Designing a minibinder for a Streptomyces winged helix-turn-helix regulator

An arginine on one of the target's helices meets both helices of the starting binder, through salt bridges, packing and a hydrogen bond. The target is a winged helix-turn-helix transcriptional regulator from Streptomyces, and the minibinder has 66 residues.

Target sequence: MSTAPRDAVTPKRKAVVAALGVCGERWSLLVILEISQGVHRFGEILEATGAPRNTLANRLHKLQSAGLLERRLYSTQPSRYEYHLTDAGHDLEPVLAGLSCWGDRWVLGGRETCPASGRGCPPQTPGARGRDPLANPREVPDSTDPTDDS

Starting binder: SLERDLREIREEYQEMKDAFIGYFRQQAGGGPLSPAARRELRDILREANQDARVALELTIEEYRAQ

Here is the predicted structure of the unmutated complex.
Amino acid sequence: MSTAPRDAVTPKRKAVVAALGVCGERWSLLVILEISQGVHRFGEILEATGAPRNTLANRLHKLQSAGLLERRLYSTQPSRYEYHLTDAGHDLEPVLAGLSCWGDRWVLGGRETCPASGRGCPPQTPGARGRDPLANPREVPDSTDPTDDS
Amino acid sequence: SLERDLREIREEYQEMKDAFIGYFRQQAGGGPLSPAARRELRDILREANQDARVALELTIEEYRAQ
Repeated sequence: MSTAPRDAVTPKRKAVVAALGVCGERWSLLVILEISQGVHRFGEILEATGAPRNTLANRLHKLQSAGLLERRLYSTQPSRYEYHLTDAGHDLEPVLAGLSCWGDRWVLGGRETCPASGRGCPPQTPGARGRDPLANPREVPDSTDPTDDS
Repeated sequence: SLERDLREIREEYQEMKDAFIGYFRQQAGGGPLSPAARRELRDILREANQDARVALELTIEEYRAQ
């Protein structure tokens, strides 16, 4: 008993568009990644990401305003502040794991293992030469044929 | 140093300002900007200025925390 109209597709598109509006700007996901890995102070995040200083300030502000980061008082005398992921920010970690696995497989040719999820990254077949889909957009991503070089 | 970091903030702001002004002038084809384009450019530059002010505050905070 399915619904006749195709209206159910609209909520998924709306949700993805909303997510991209929050974390789709350059540097935003990398900032979240670094914080998830223990980088918490403004100067450390700046060094770890390589983002320009004013741009990093912008991304931290937007991510905080969107509820993905919070700024915590780290110590007093002197006051030191750290950026930490909220629950919503932590919920992006599986997304980052997916991006890492995808980038490793399809951009880096499987040179790096995707350790973040442990199970979210399919293992590359040893000895097989996968094709970089960005180098050949028509190639299907599931190639494990050793003769794929044709 | 703090002085070098403050200079970087100012330079980043100026580079962004110049890039956006250039972009909007190019889109106008050498003519005057429309009222909508002028308003959009103004809002962009206001945000860039705010980013520089926040970066300044965060940078000073880092030096005070040392």

That arginine is Arg53. The binder's first helix meets the target from Pro52 to Thr55, while its second stretches from target Lys62 past Phe42 to Arg71, Arg80 and Tyr81. Every structure and outcome here is a computed view of the interface, and none is a laboratory measurement. Each variant is made from, and compared with, the best design so far, called the incumbent.

1. Q: In the first helix, binder Asp5 forms a salt bridge with target Arg53, and Glu12 hydrogen-bonds to the target backbone from Arg53 to Thr55. What does D5N/E12S do? A: The variant comes out far behind in the prediction. The pose shifts, Asn5 keeps only its packing, and Ser12 just grazes target Asn54. Lost charge and reach probably matter, though the two replacements cannot be judged separately.

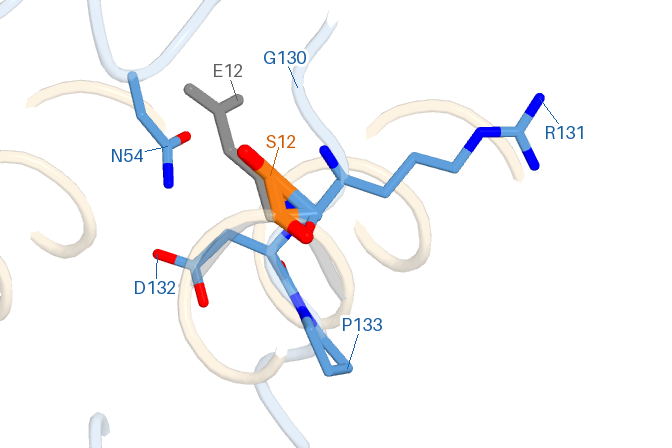
E12S, with the old binder laid onto the new pose, the old side chain gray, the new one orange, and target residues including Asn54 and Arg131 blue. In every panel, a dashed line is a polar contact in that particular model; the text follows the consensus of the predictions, so the two can differ.

2. Q: Binder Phe20 and Gln26, further along the first helix, have no steady contact with the target. How does F20Y/Q26R fare? A: It is predicted to bind better and becomes the incumbent. Tyr20 brushes Pro146 and Thr147 in the target's tail, while Arg26 finds no lasting partner. Such light contact hardly explains the gain.

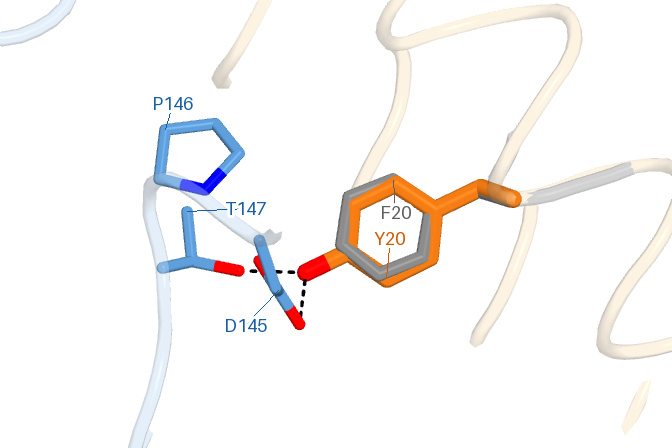
F20Y beside target Asp145, Pro146 and Thr147, with the old binder overlaid on the new pose.

3. Q: Binder Glu8 forms a salt bridge with target Arg53. What follows from E8N? A: Binding is predicted to be weaker. Asn8 makes no steady contact, the binder moves, and its Glu62 loses a hydrogen bond to the backbone of target Gly43. A shorter, neutral side chain apparently cannot hold the arginine.

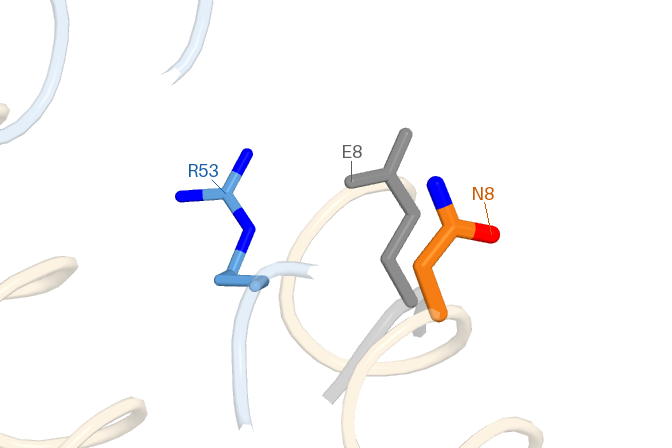
E8N beside target Arg53.

4. Q: Binder Tyr20 lightly touches the target's tail, and Tyr23 has no stable contact. What happens when Y20F/Y23F removes both hydroxyls? A: This variant is expected to be a weaker binder. The pose changes and neither phenylalanine engages the target, but the contacts do not reveal which replacement is responsible.

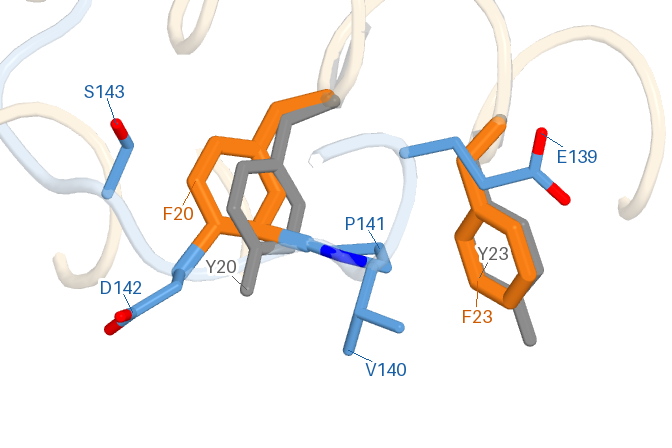
Y20F/Y23F with target residues Glu139 to Ser143, the old binder overlaid on the new pose.

5. Q: In the second helix, binder Val54 rests against target Ala57. What is the effect of V54L? A: The replacement is predicted to be helpful and is carried forward. In an adjusted pose, Leu54 reaches target His61 as well as Ala57. The longer nonpolar side chain probably covers more of the target helix.

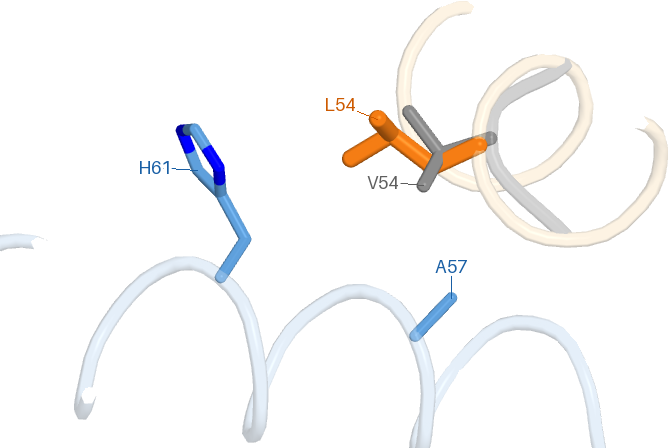
V54L beside target Ala57 and His61.

6. Q: Binder Ile9 lies against target Arg53, and its backbone hydrogen-bonds to Asn54. How does I9H compare? A: It is predicted to bind far worse. His9 still touches Arg53 and bonds to Asn54, but the pose shifts and binder Glu12 loses its bonds to the backbone of target Asn54 and Thr55. The polar ring may disturb the fit that positions Glu12.

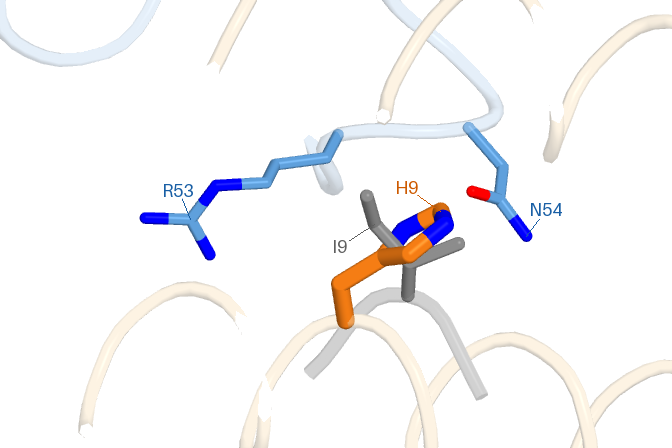
I9H beside target Arg53 and Asn54.

7. Q: Binder Ala55, in the second helix, sits against target Arg53 and Asn54. What does A55L bring? A: The prediction puts it far behind. No reliable pose emerges, so new contacts cannot be assigned. Plausibly, a space that accepts a methyl group is too tight for leucine.

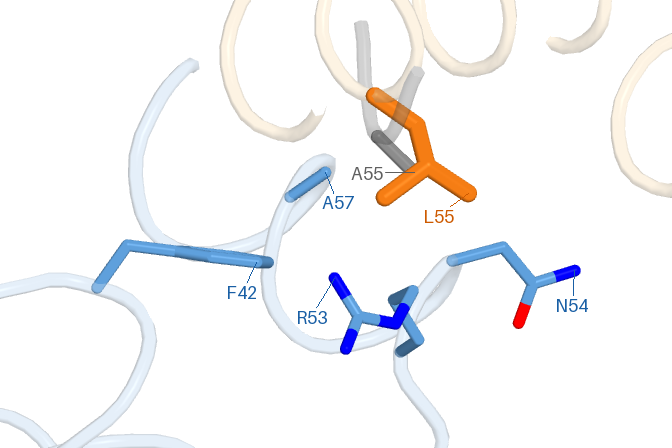
A55L among target Phe42, Arg53, Asn54 and Ala57.

8. Q: Binder Tyr23 has no steady partner, while Asp51 packs against target Asn54 and Asn58 and hydrogen-bonds to the latter. What about Y23K/D51S? A: Predicted to bind more tightly, it takes over as the incumbent. Ser51 keeps the hydrogen bond and the Asn54 packing, and Lys23 makes no lasting contact. Serine may fit more easily beside the asparagines, though either replacement could supply the gain.

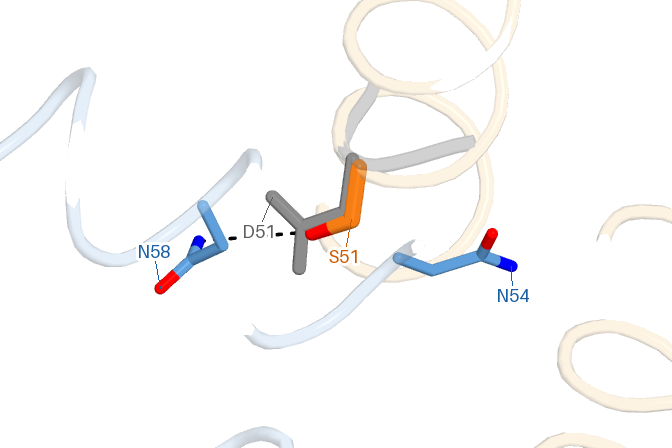
D51S beside target Asn54 and Asn58, with the old binder overlaid on the new pose.

9. Q: Binder Ser51 touches target Asn54 and bonds to Asn58, while binder Arg64 skims target Pro78. Where does S51Q/R64K land? A: It comes out behind in the prediction. Gln51 lies against both asparagines without the hydrogen bond, and Lys64 still skims Pro78. The missing bond is a likely cause, although neither replacement is tested alone.

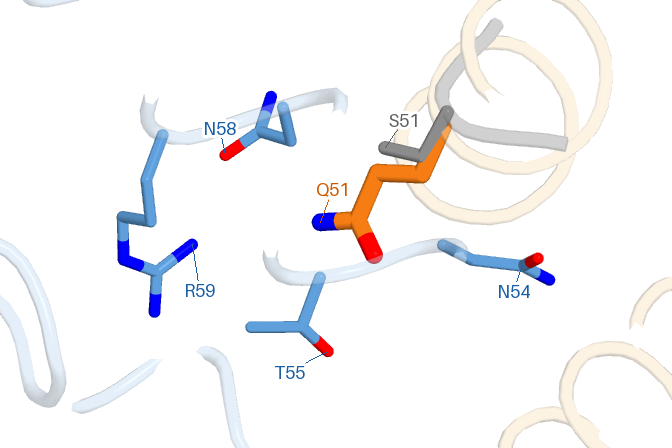
S51Q among target Asn54, Thr55, Asn58 and Arg59.

10. Q: Binder Asp5 pairs with target Arg53, and binder Ala55 tucks against Arg53 and Asn54. What does D5W/A55L do? A: A much weaker binder is expected, and no dependable pose is found. A55L alone was already very harmful in the prediction, so tryptophan's own effect is unknown.

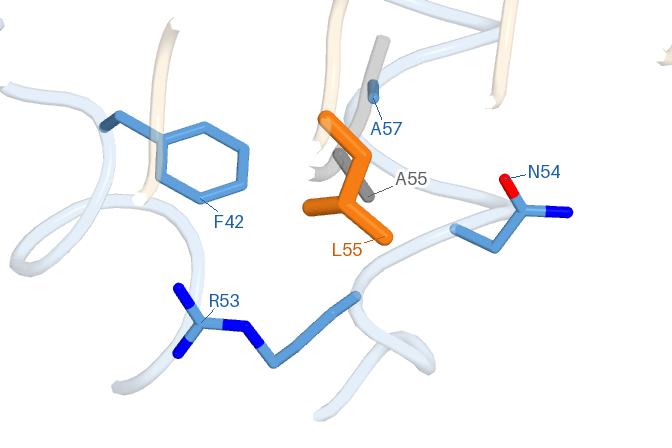
A55L with target Phe42, Arg53, Asn54 and Ala57.

11. Q: Binder Glu47, in the second helix, hydrogen-bonds to target Asn58 and forms a salt bridge with Lys62. How does E47D fare? A: Predicted binding is about the same, and the incumbent stays. The shorter Asp47 keeps the hydrogen bond but loses the salt bridge, suggesting that this charge pair adds little.

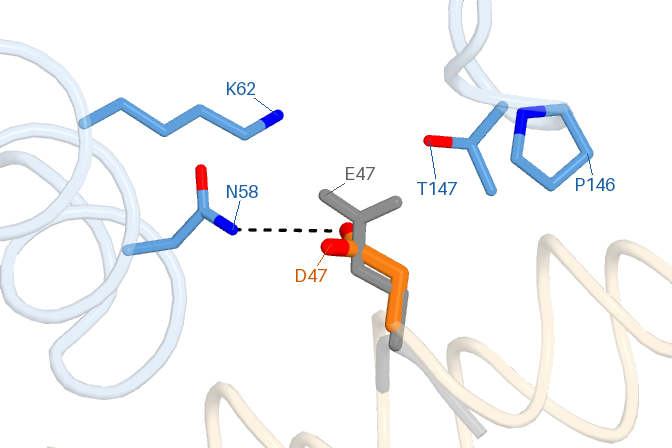
E47D with target Asn58, Lys62, Pro146 and Thr147.

12. Q: In the incumbent, Tyr20 now packs against target Pro146 and Thr147. What does Y20F do by itself? A: It is predicted to be harmless, but is not adopted. Phe20 loses the tail contacts, which therefore seem dispensable in this design. That cautions against attributing the outcomes of variants 2 and 4 to this hydroxyl alone.

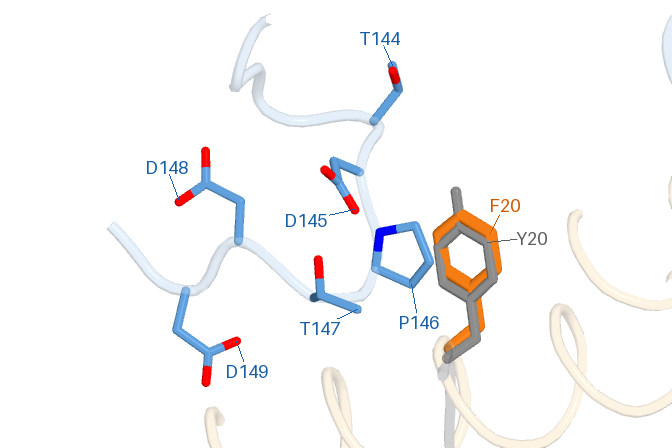
Y20F beside target residues Thr144 to Asp149.

13. Q: Binder Asp5 and Ala55 both touch target Arg53, and Ala55 also meets Asn54. What comes of D5E/A55L? A: The variant is predicted to bind far more weakly, with no trustworthy pose. Glutamate preserves the negative charge, so crowding by Leu55 is again the simplest inference.

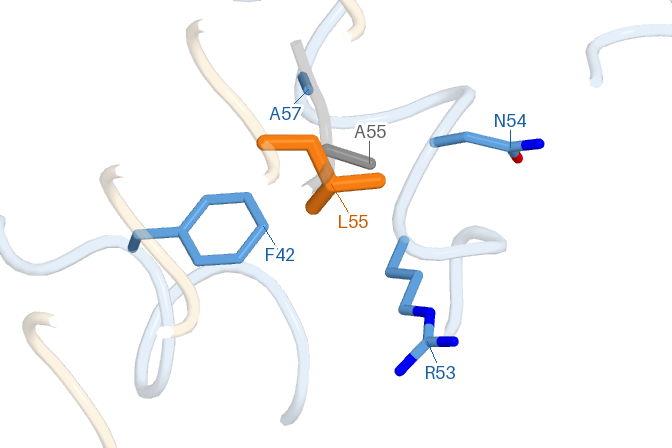
A55L near target Phe42, Arg53, Asn54 and Ala57.

14. Q: Binder Lys23 has no regular contact with the target. What is the effect of K23S? A: The prediction is roughly level, so lysine remains. Ser23 also lacks a partner, and binder Tyr20 loses its packing with target Pro146. A positive charge at position 23 appears unnecessary.

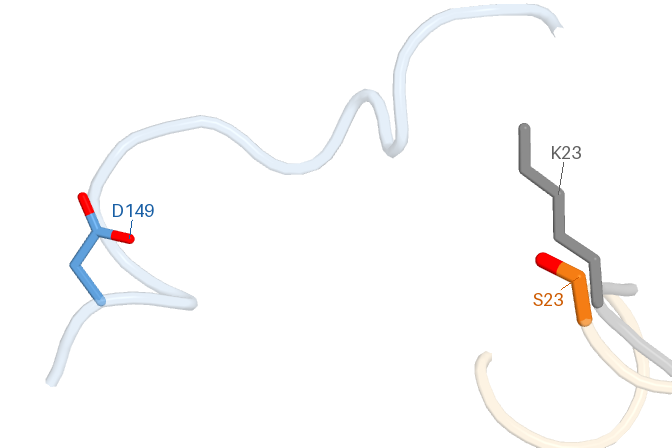
K23S with target Asp149.

15. Q: Late in the second helix, binder Glu61 forms a salt bridge with target Arg71 and leans on Tyr81. How does E61R compare? A: The replacement is predicted to be very harmful. Arg61 keeps the Tyr81 contact and hydrogen-bonds to target Ser79, but the salt bridge disappears. Among other changes, binder Glu8 parts from target Arg53. Placing a positive charge near Arg71 probably unsettles the wider interface.

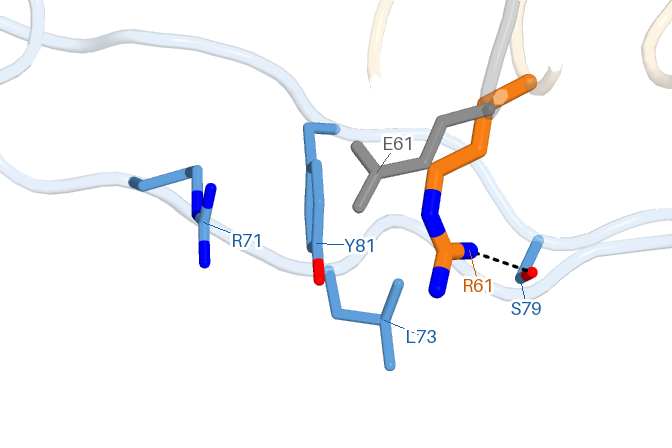
E61R among target Arg71, Leu73, Ser79 and Tyr81.

16. Q: Binder Ile44, in the second helix, makes no consistent contact with the target. What does I44K change? A: Expected binding is essentially unchanged, and the incumbent is retained. Lys44 finds no partner either, as suits a position outside the interface.

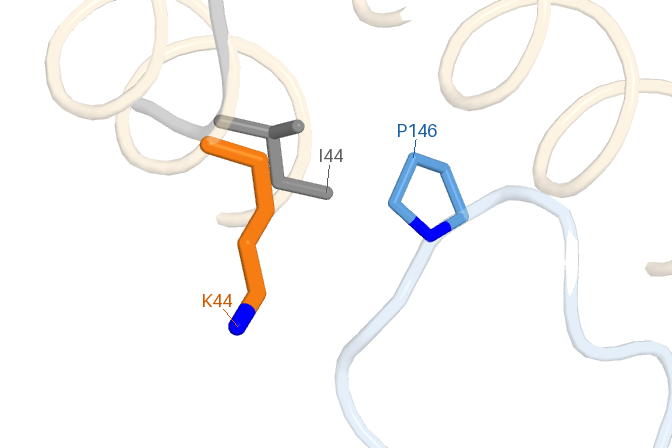
I44K with target Pro146.

The best design overall is variant 8, which carries F20Y/Y23K/Q26R/D51S/V54L. It is predicted to bind far better than the starting design, and its interface is modelled with confidence.

Final binder: SLERDLREIREEYQEMKDAYIGKFRRQAGGGPLSPAARRELRDILREANQSARLALELTIEEYRAQ

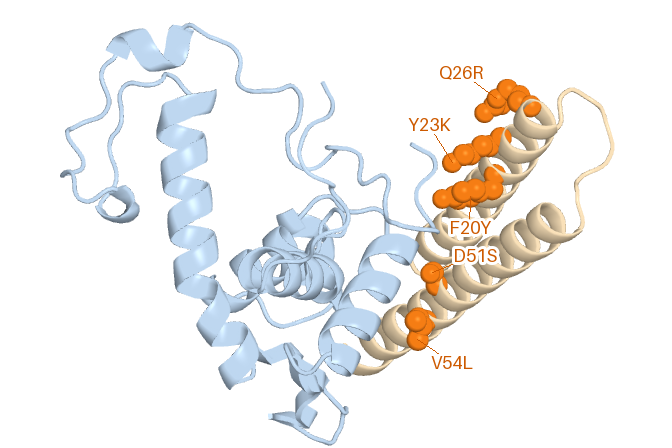
The whole final complex, with the target pale blue, the binder pale orange, and side chains that differ from the start as orange spheres.

On the binder's first helix, the predictions favor acidic side chains facing the target's Arg53 region. Asp5 and Glu8 pair with the arginine, Ile9 lies against it, and Glu12 reaches the target backbone from Arg53 to Thr55. Single replacements support Glu8 and Ile9, whereas the case for Asp5 and Glu12 rests on changing them together.

On the second helix, they favor a small hydrogen-bonding residue such as serine at 51 for target Asn58, leucine at 54 to reach target His61, a compact alanine at 55, and glutamate at 61 opposite target Arg71. Binder Leu58, Thr59, Glu62 and Ala65 also contact the target, but their preferences are untested. Binder positions 20, 23, 44 and 47 each tolerate the single replacement tried.

The predictions argue against removing the acids around target Arg53 and, on the binder, against histidine at 9, leucine's bulk at 55, arginine at 61 and probably glutamine at 51.